A helical minibinder on the surface of a DUF1871 protein

The surface considered here belongs to a DUF1871 domain-containing protein from Bacillales. It is mostly helical, and it sets valine, methionine, isoleucine and alanine side chains among histidines, a tyrosine, acidic groups and exposed backbone. An 80-residue minibinder lays its second helix across this patch. All structures and binding outcomes described here are computed, not measured.

Target sequence: MEVQVMHMMMYQALDQWDPFRCGEGNYDTEIADAIHAVHDLDSPDKLARKIQGIYEFSFESIIPLEQCKKMAETLLVIKNSGSCTI

Starting binder sequence: SRYLRRLRFMIKQLNRLIEGLKIVVRKAKKAQAKEKARGRPSRKLEIAIDLSQLIQILIRREIQKLKDAIEHYEKNGPPQ

Here is the predicted structure of the unmutated complex.
Amino acid sequence: MEVQVMHMMMYQALDQWDPFRCGEGNYDTEIADAIHAVHDLDSPDKLARKIQGIYEFSFESIIPLEQCKKMAETLLVIKNSGSCTI
Amino acid sequence: SRYLRRLRFMIKQLNRLIEGLKIVVRKAKKAQAKEKARGRPSRKLEIAIDLSQLIQILIRREIQKLKDAIEHYEKNGPPQ
């Protein structure tokens, strides 16, 4: 998977997630931080807690950790698929 | 107005962040050119370049939202 395609897939997954129902395009700074975190962390649990903190800082609301873990696992699948192709 | 001054300050800070990201991209591209010349293109450098470029795109979208807010204020007064 080309790096640009990998990052676009991560962006789309995070933007479509829309955990606070703000609509598309309202999470760009959080998404940037989350994609950066995906490249720093390989543990779904650590990544999930990082994602939770990123969104809590911006929205002053806590996304349940299980929801963040499902997103973290999705992002890690995308990252690991990116290392195997074109 | 204090509101407009605050928005313009935020735009200024975001533009400074973009300038820093341009430097990161320039340095990473130079390092990648060296690795390519050695027959060893680096995936880590490819990721850093593309991510930094994506972040710049997202920051420019935020700047545009702030510019739109300034234009709205100048036509219609402060938002509620």

In the starting model, binder residues E46, I47 and D50 gather around the target's V3, with L51 and L58 continuing the contact along the helix. The binder's R43 hydrogen-bonds to the target at one end of this strip, and its R61 and K65 do so at the other. Each variant is made from the best design so far and compared with it.

The first variant, D50Y, replaces an aspartate that rests against the target's V3, Q4 and H7 and hydrogen-bonds to that histidine. Consider this substitution in the models, where it tends to worsen binding greatly. No reliable placement of the binder emerges, probably because the bulky ring cannot reproduce the aspartate's short polar contact. D50 stays.

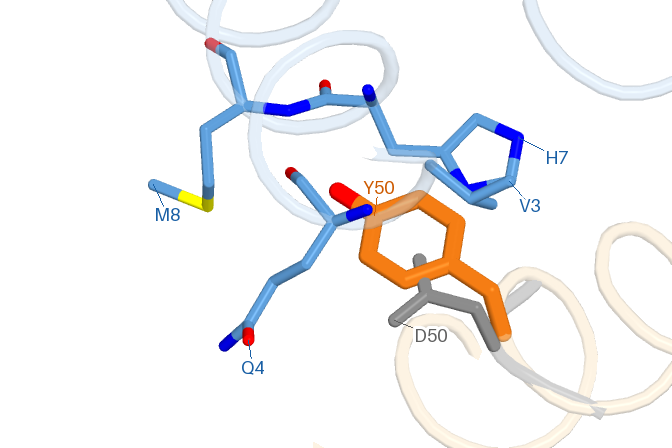
D50Y is laid onto the earlier design's pose beside target V3, Q4, H7 and M8, with the old side chain gray, the new one orange and target residues blue. Dashes in these pictures mark polar contacts in a single prediction; the text goes by what most predictions agree on, which may be fewer bonds.

Y3F+Q13K+A37K changes three residues of the binder's first helix, none in steady contact with the target. As far as predicted binding goes, the combination is beneficial, and it is carried forward. The new residues make no lasting contact either, so the interface does not explain the gain, and no single substitution can take the credit.

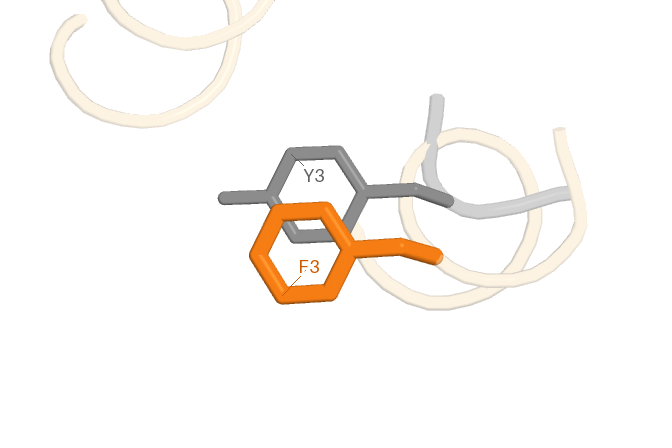
Y3F is shown with no target residue near enough to draw.

I55S alters a second-helix isoleucine that only grazes the target's A32. As a result of this substitution, predicted affinity increases greatly, and the variant becomes the best design so far. The serine hydrogen-bonds to the target's H36. A small hydroxyl with a polar partner appears to suit this spot better than a branched hydrocarbon with little to lean on.

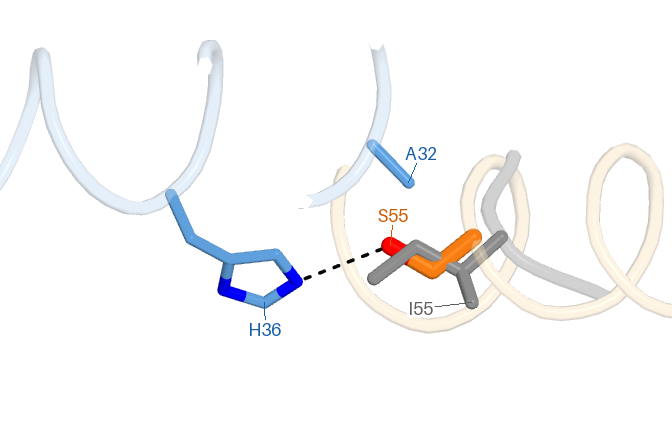
I55S is shown with target A32 and H36.

R43N+I47Y+L58K reaches along the interface. R43 hydrogen-bonds to the backbone of target M1 and G82 and touches V3; I47 lies against target V3, M6 and H39; and L58 covers target Y11, D28 and A32. The combination leaves the binder's modelled hold far looser than that of the best design so far and is dropped. With no dependable pose, lost hydrogen bonds, crowding and a charge in place of a packed leucine all remain possible causes.

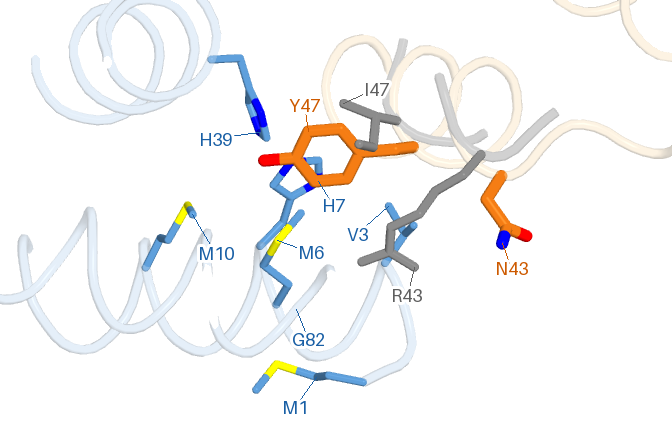
I47Y and R43N are laid onto the earlier pose near target M1, V3, M6, H39 and G82.

L51I exchanges the leucine lying against target I35 and H36 for its isomer. If this substitution were made, binding would be expected to suffer, so L51 stays. The isoleucine meets the same two residues, and the contacts alone do not account for the loss. Branching closer to the backbone may give a poorer fit.

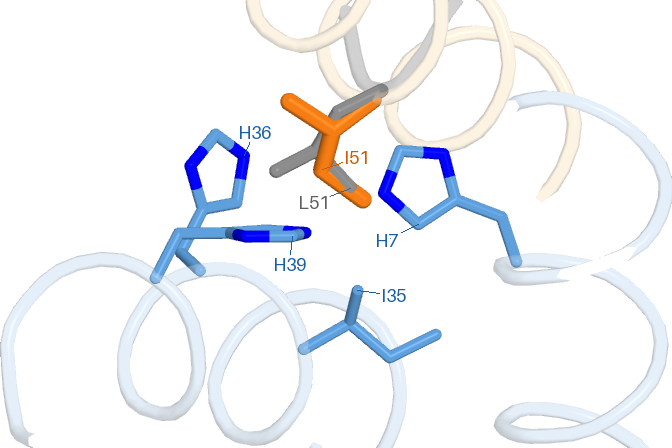
L51I is shown with target H7, I35, H36 and H39.

L51H puts an imidazole ring in place of the same leucine beside target I35 and H36. Consider its predicted effect, which is to worsen binding severely. The variant finds no convincing pose and is set aside. A flat, polar ring is presumably a poor replacement for leucine's nonpolar surface.

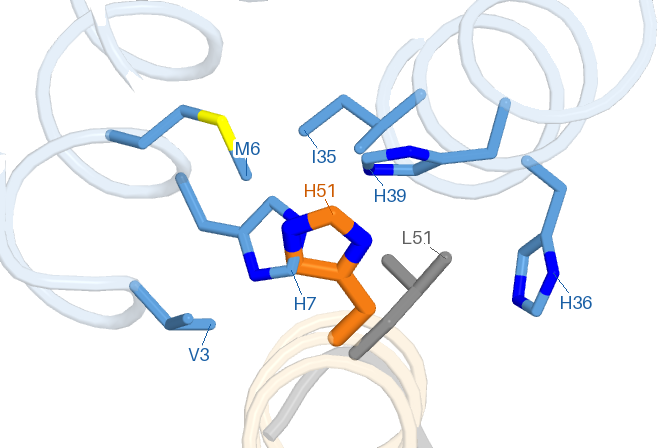
L51H is laid onto the earlier pose among target V3, M6, H7, I35, H36 and H39.

I47L+L54S+L58N changes the isoleucine on target V3, M6 and H39, a leucine that brushes target H7 and I35, and the leucine on target Y11, D28 and A32. As far as computed binding goes, the set is highly detrimental and is not kept. No trustworthy pose remains. Trading two leucines for polar residues may strip away too much hydrophobic surface, though the three effects cannot be separated.

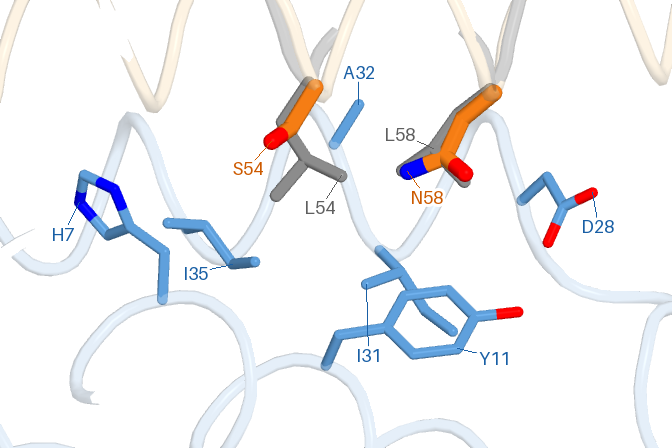
L58N and L54S are laid onto the earlier pose beside target H7, Y11, D28, I31, A32 and I35.

In E46F+I47Y+S55M, the old glutamate touches target V3 and lies near the like charge of target E2. I47 meets target V3, M6 and H39, and S55 bonds to target H36. As a result of these substitutions, predicted affinity decreases sharply, and the variant, which has no settled pose, is dropped. Any relief of charge repulsion is probably outweighed by added bulk or the loss of the serine's hydrogen bond.

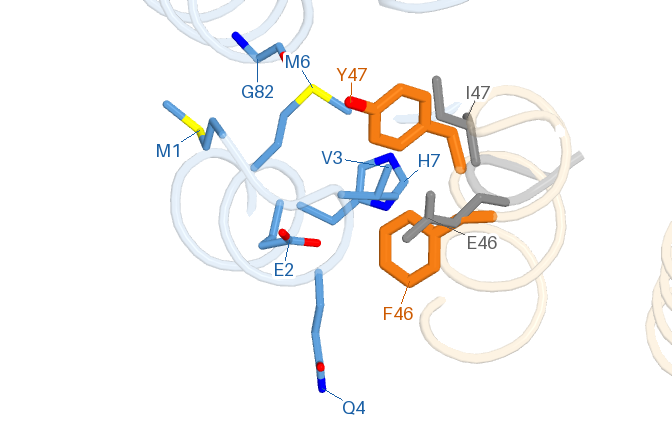
E46F and I47Y are laid onto the earlier pose near target E2, V3, M6 and H7.

K29Q removes a charge from a first-helix position with no consistent target contact. It leaves the predicted hold on the target about as it was. The glutamine also finds no partner, which likely explains the indifference, and the best design so far keeps K29.

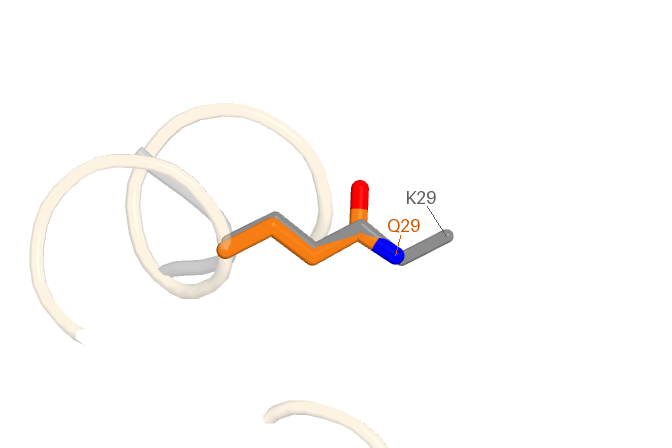
K29Q is shown with no target residue within drawing distance.

R43E reverses the charge of the arginine that bonds to the backbone of target M1 and G82 and leans on V3. If it were made, binding would probably be compromised, according to the models, so R43 stays. The glutamate only skims target G82 and S83. Elsewhere, binder L54 settles against target H7, while binder I47 loses target M6. The likely cost is that a carboxylate cannot donate hydrogen bonds to backbone carbonyls as arginine can.

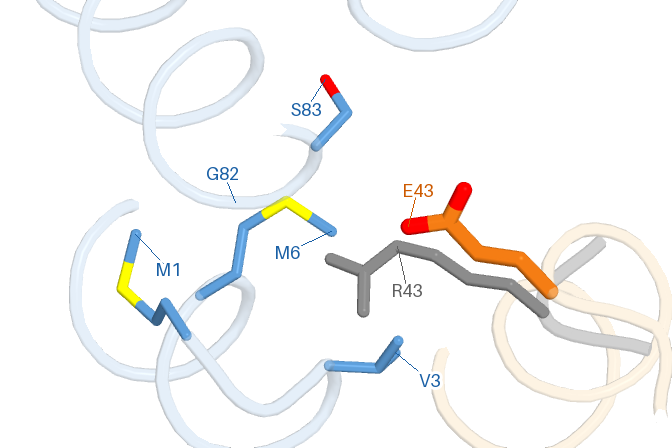
R43E is shown with target M1, V3, M6, G82 and S83.

Consider L51E, which replaces the leucine on target I35 and H36 with an acid and is predicted to worsen binding greatly. The binder cannot be placed with confidence, and the variant is discarded. Burying a charge against the target's isoleucine would probably cost hydration with little in return.

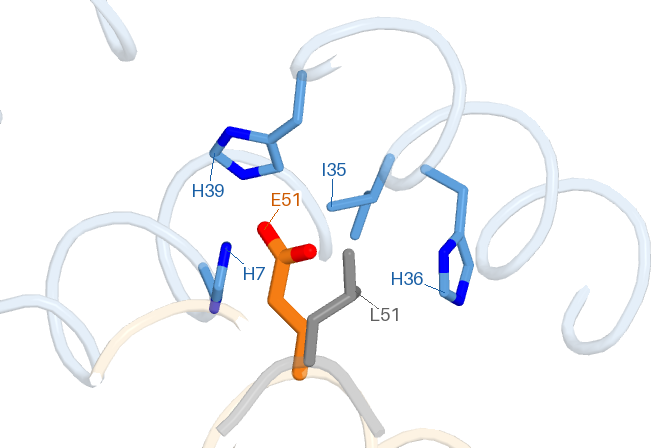
L51E is laid onto the earlier pose beside target H7, I35, H36 and H39.

R43L puts a hydrocarbon where arginine touches target V3 and bonds to the backbone of target M1 and G82. As far as modelled binding goes, it is strongly detrimental, yields no reliable pose and is not kept. Like glutamate, leucine has no side-chain donor for those backbone groups, which may explain both losses. The contacts do not show why leucine fares worse.

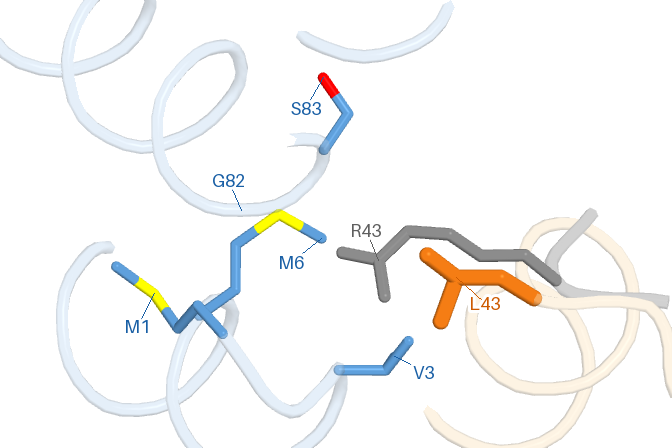
R43L is laid onto the earlier pose with target M1, V3, M6, G82 and S83.

L51F+L58Y+E62L replaces the leucine on target I35 and H36, the leucine on target Y11, D28 and A32, and a glutamate resting on target T29. As a result, computed affinity falls steeply, and the variant is dropped without a credible pose. Aromatic rings may be too large for the leucine sites, although the change at binder position 62 could also contribute.

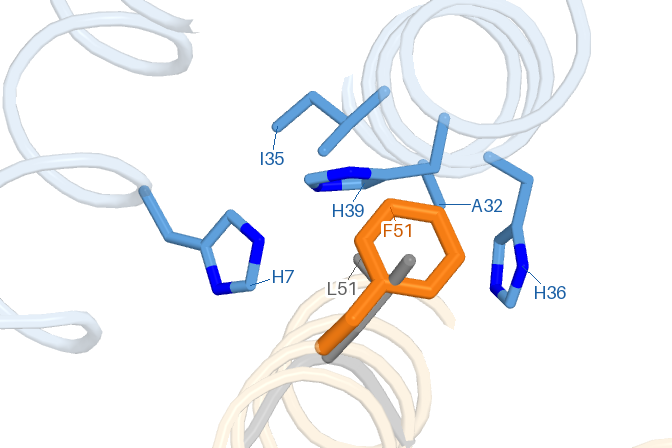
L51F is laid onto the earlier pose among target H7, A32, I35, H36 and H39.

I47S shortens the side chain nestled against target V3, M6 and H39. It leaves the predicted hold much looser than that of the best design so far, so I47 stays. The binder takes a different pose, in which the serine has no steady contact. This suggests that isoleucine's nonpolar bulk helps fix the helix in place.

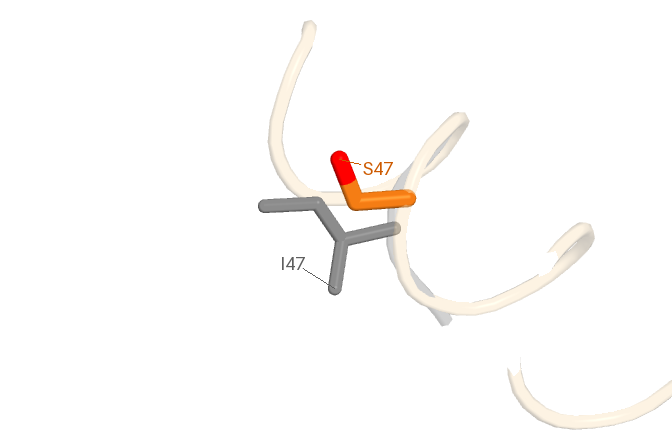
I47S is shown with the old binder laid onto the new pose and no target residue close enough to draw.

I47A+I59S+R61S trims that same isoleucine on target V3, M6 and H39, along with I59, which has no regular contact, and R61, which hydrogen-bonds to target Y11 and forms a salt bridge with target D28. If these substitutions were made, binding would be expected to suffer badly, and they are not kept. No dependable pose is found. Weakening two separate parts of the interface is a plausible cause, but the share of each is unknown.

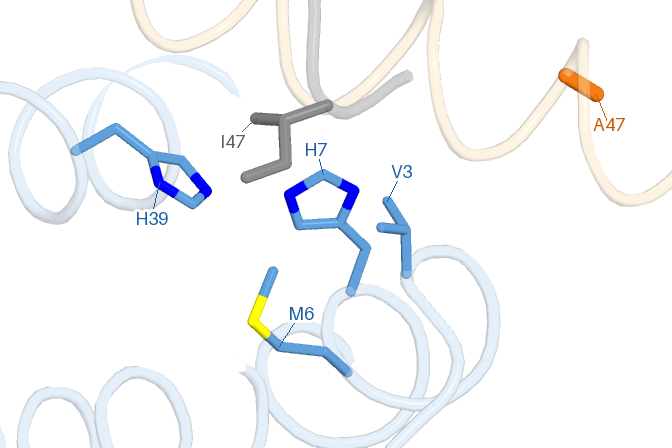
I47A is laid onto the earlier pose beside target V3, M6, H7 and H39.

Consider L58A, which cuts the leucine covering target Y11, D28 and A32 back to a methyl group and tends to worsen predicted binding greatly. The binder has no assured placement, and L58 stays. Alanine is probably too short to fill the site, and this single substitution indicates that the leucine matters in its own right.

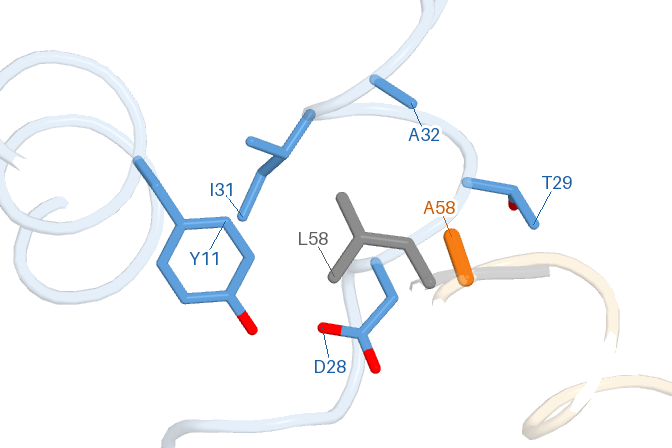
L58A is shown with target Y11, D28, T29, I31 and A32.

L17R replaces a first-helix leucine that has no steady contact with the target. As far as predicted binding goes, it is beneficial and is carried forward. The arginine forms a salt bridge with target D33, while binder L58 gains packing against target I31 and binder R61 against target D28. The long, positive side chain appears to reach an acid that leucine could not use, and may help seat the neighboring helix.

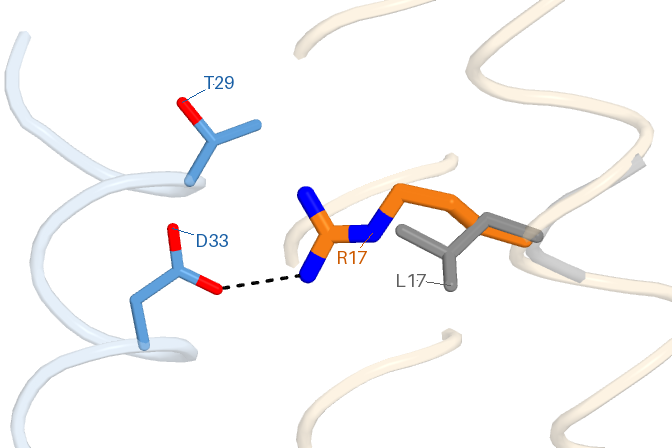
L17R is shown with target T29 and D33.

The best design overall is the starting binder with Y3F+Q13K+L17R+A37K+I55S. It is predicted to bind far better than the start, and its interface is modelled with confidence.

Final binder sequence: SRFLRRLRFMIKKLNRRIEGLKIVVRKAKKAQAKEKKRGRPSRKLEIAIDLSQLSQILIRREIQKLKDAIEHYEKNGPPQ

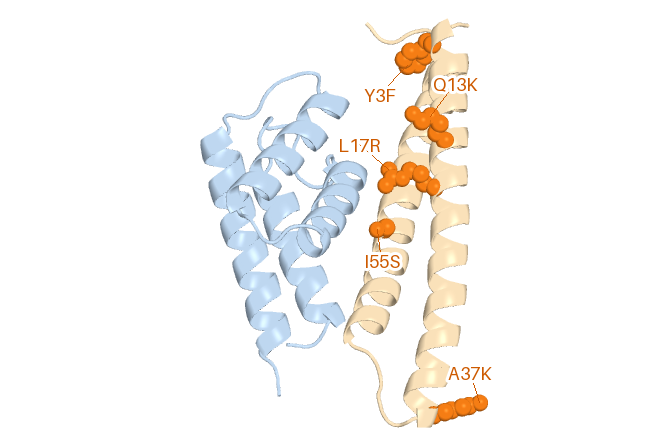
The whole final complex is shown with the target pale blue, the binder pale orange and the side chains that differ from the start as orange spheres.

Against this target, the predictions favor a strip of medium-sized aliphatic side chains on the binder's second helix: I47 on target V3, M6 and H39, L51 on target I35 and H36, and L58 on target Y11, D28, I31 and A32. Shape seems to count as well as hydrophobicity, since even isoleucine falls short at position 51.

Around that strip, they favor polar groups with specific partners. These are R43 for the backbone of target M1 and G82, D50 for target H7, a small serine at 55 for target H36, and R17 for target D33. Binder R61 and K65 also pair with target D28 in the final model, though neither is tested alone. The predictions argue against shrinking positions 47 or 58, putting a polar or charged group at 51, placing a bulky ring at 50, or removing the hydrogen-bond donors at 43.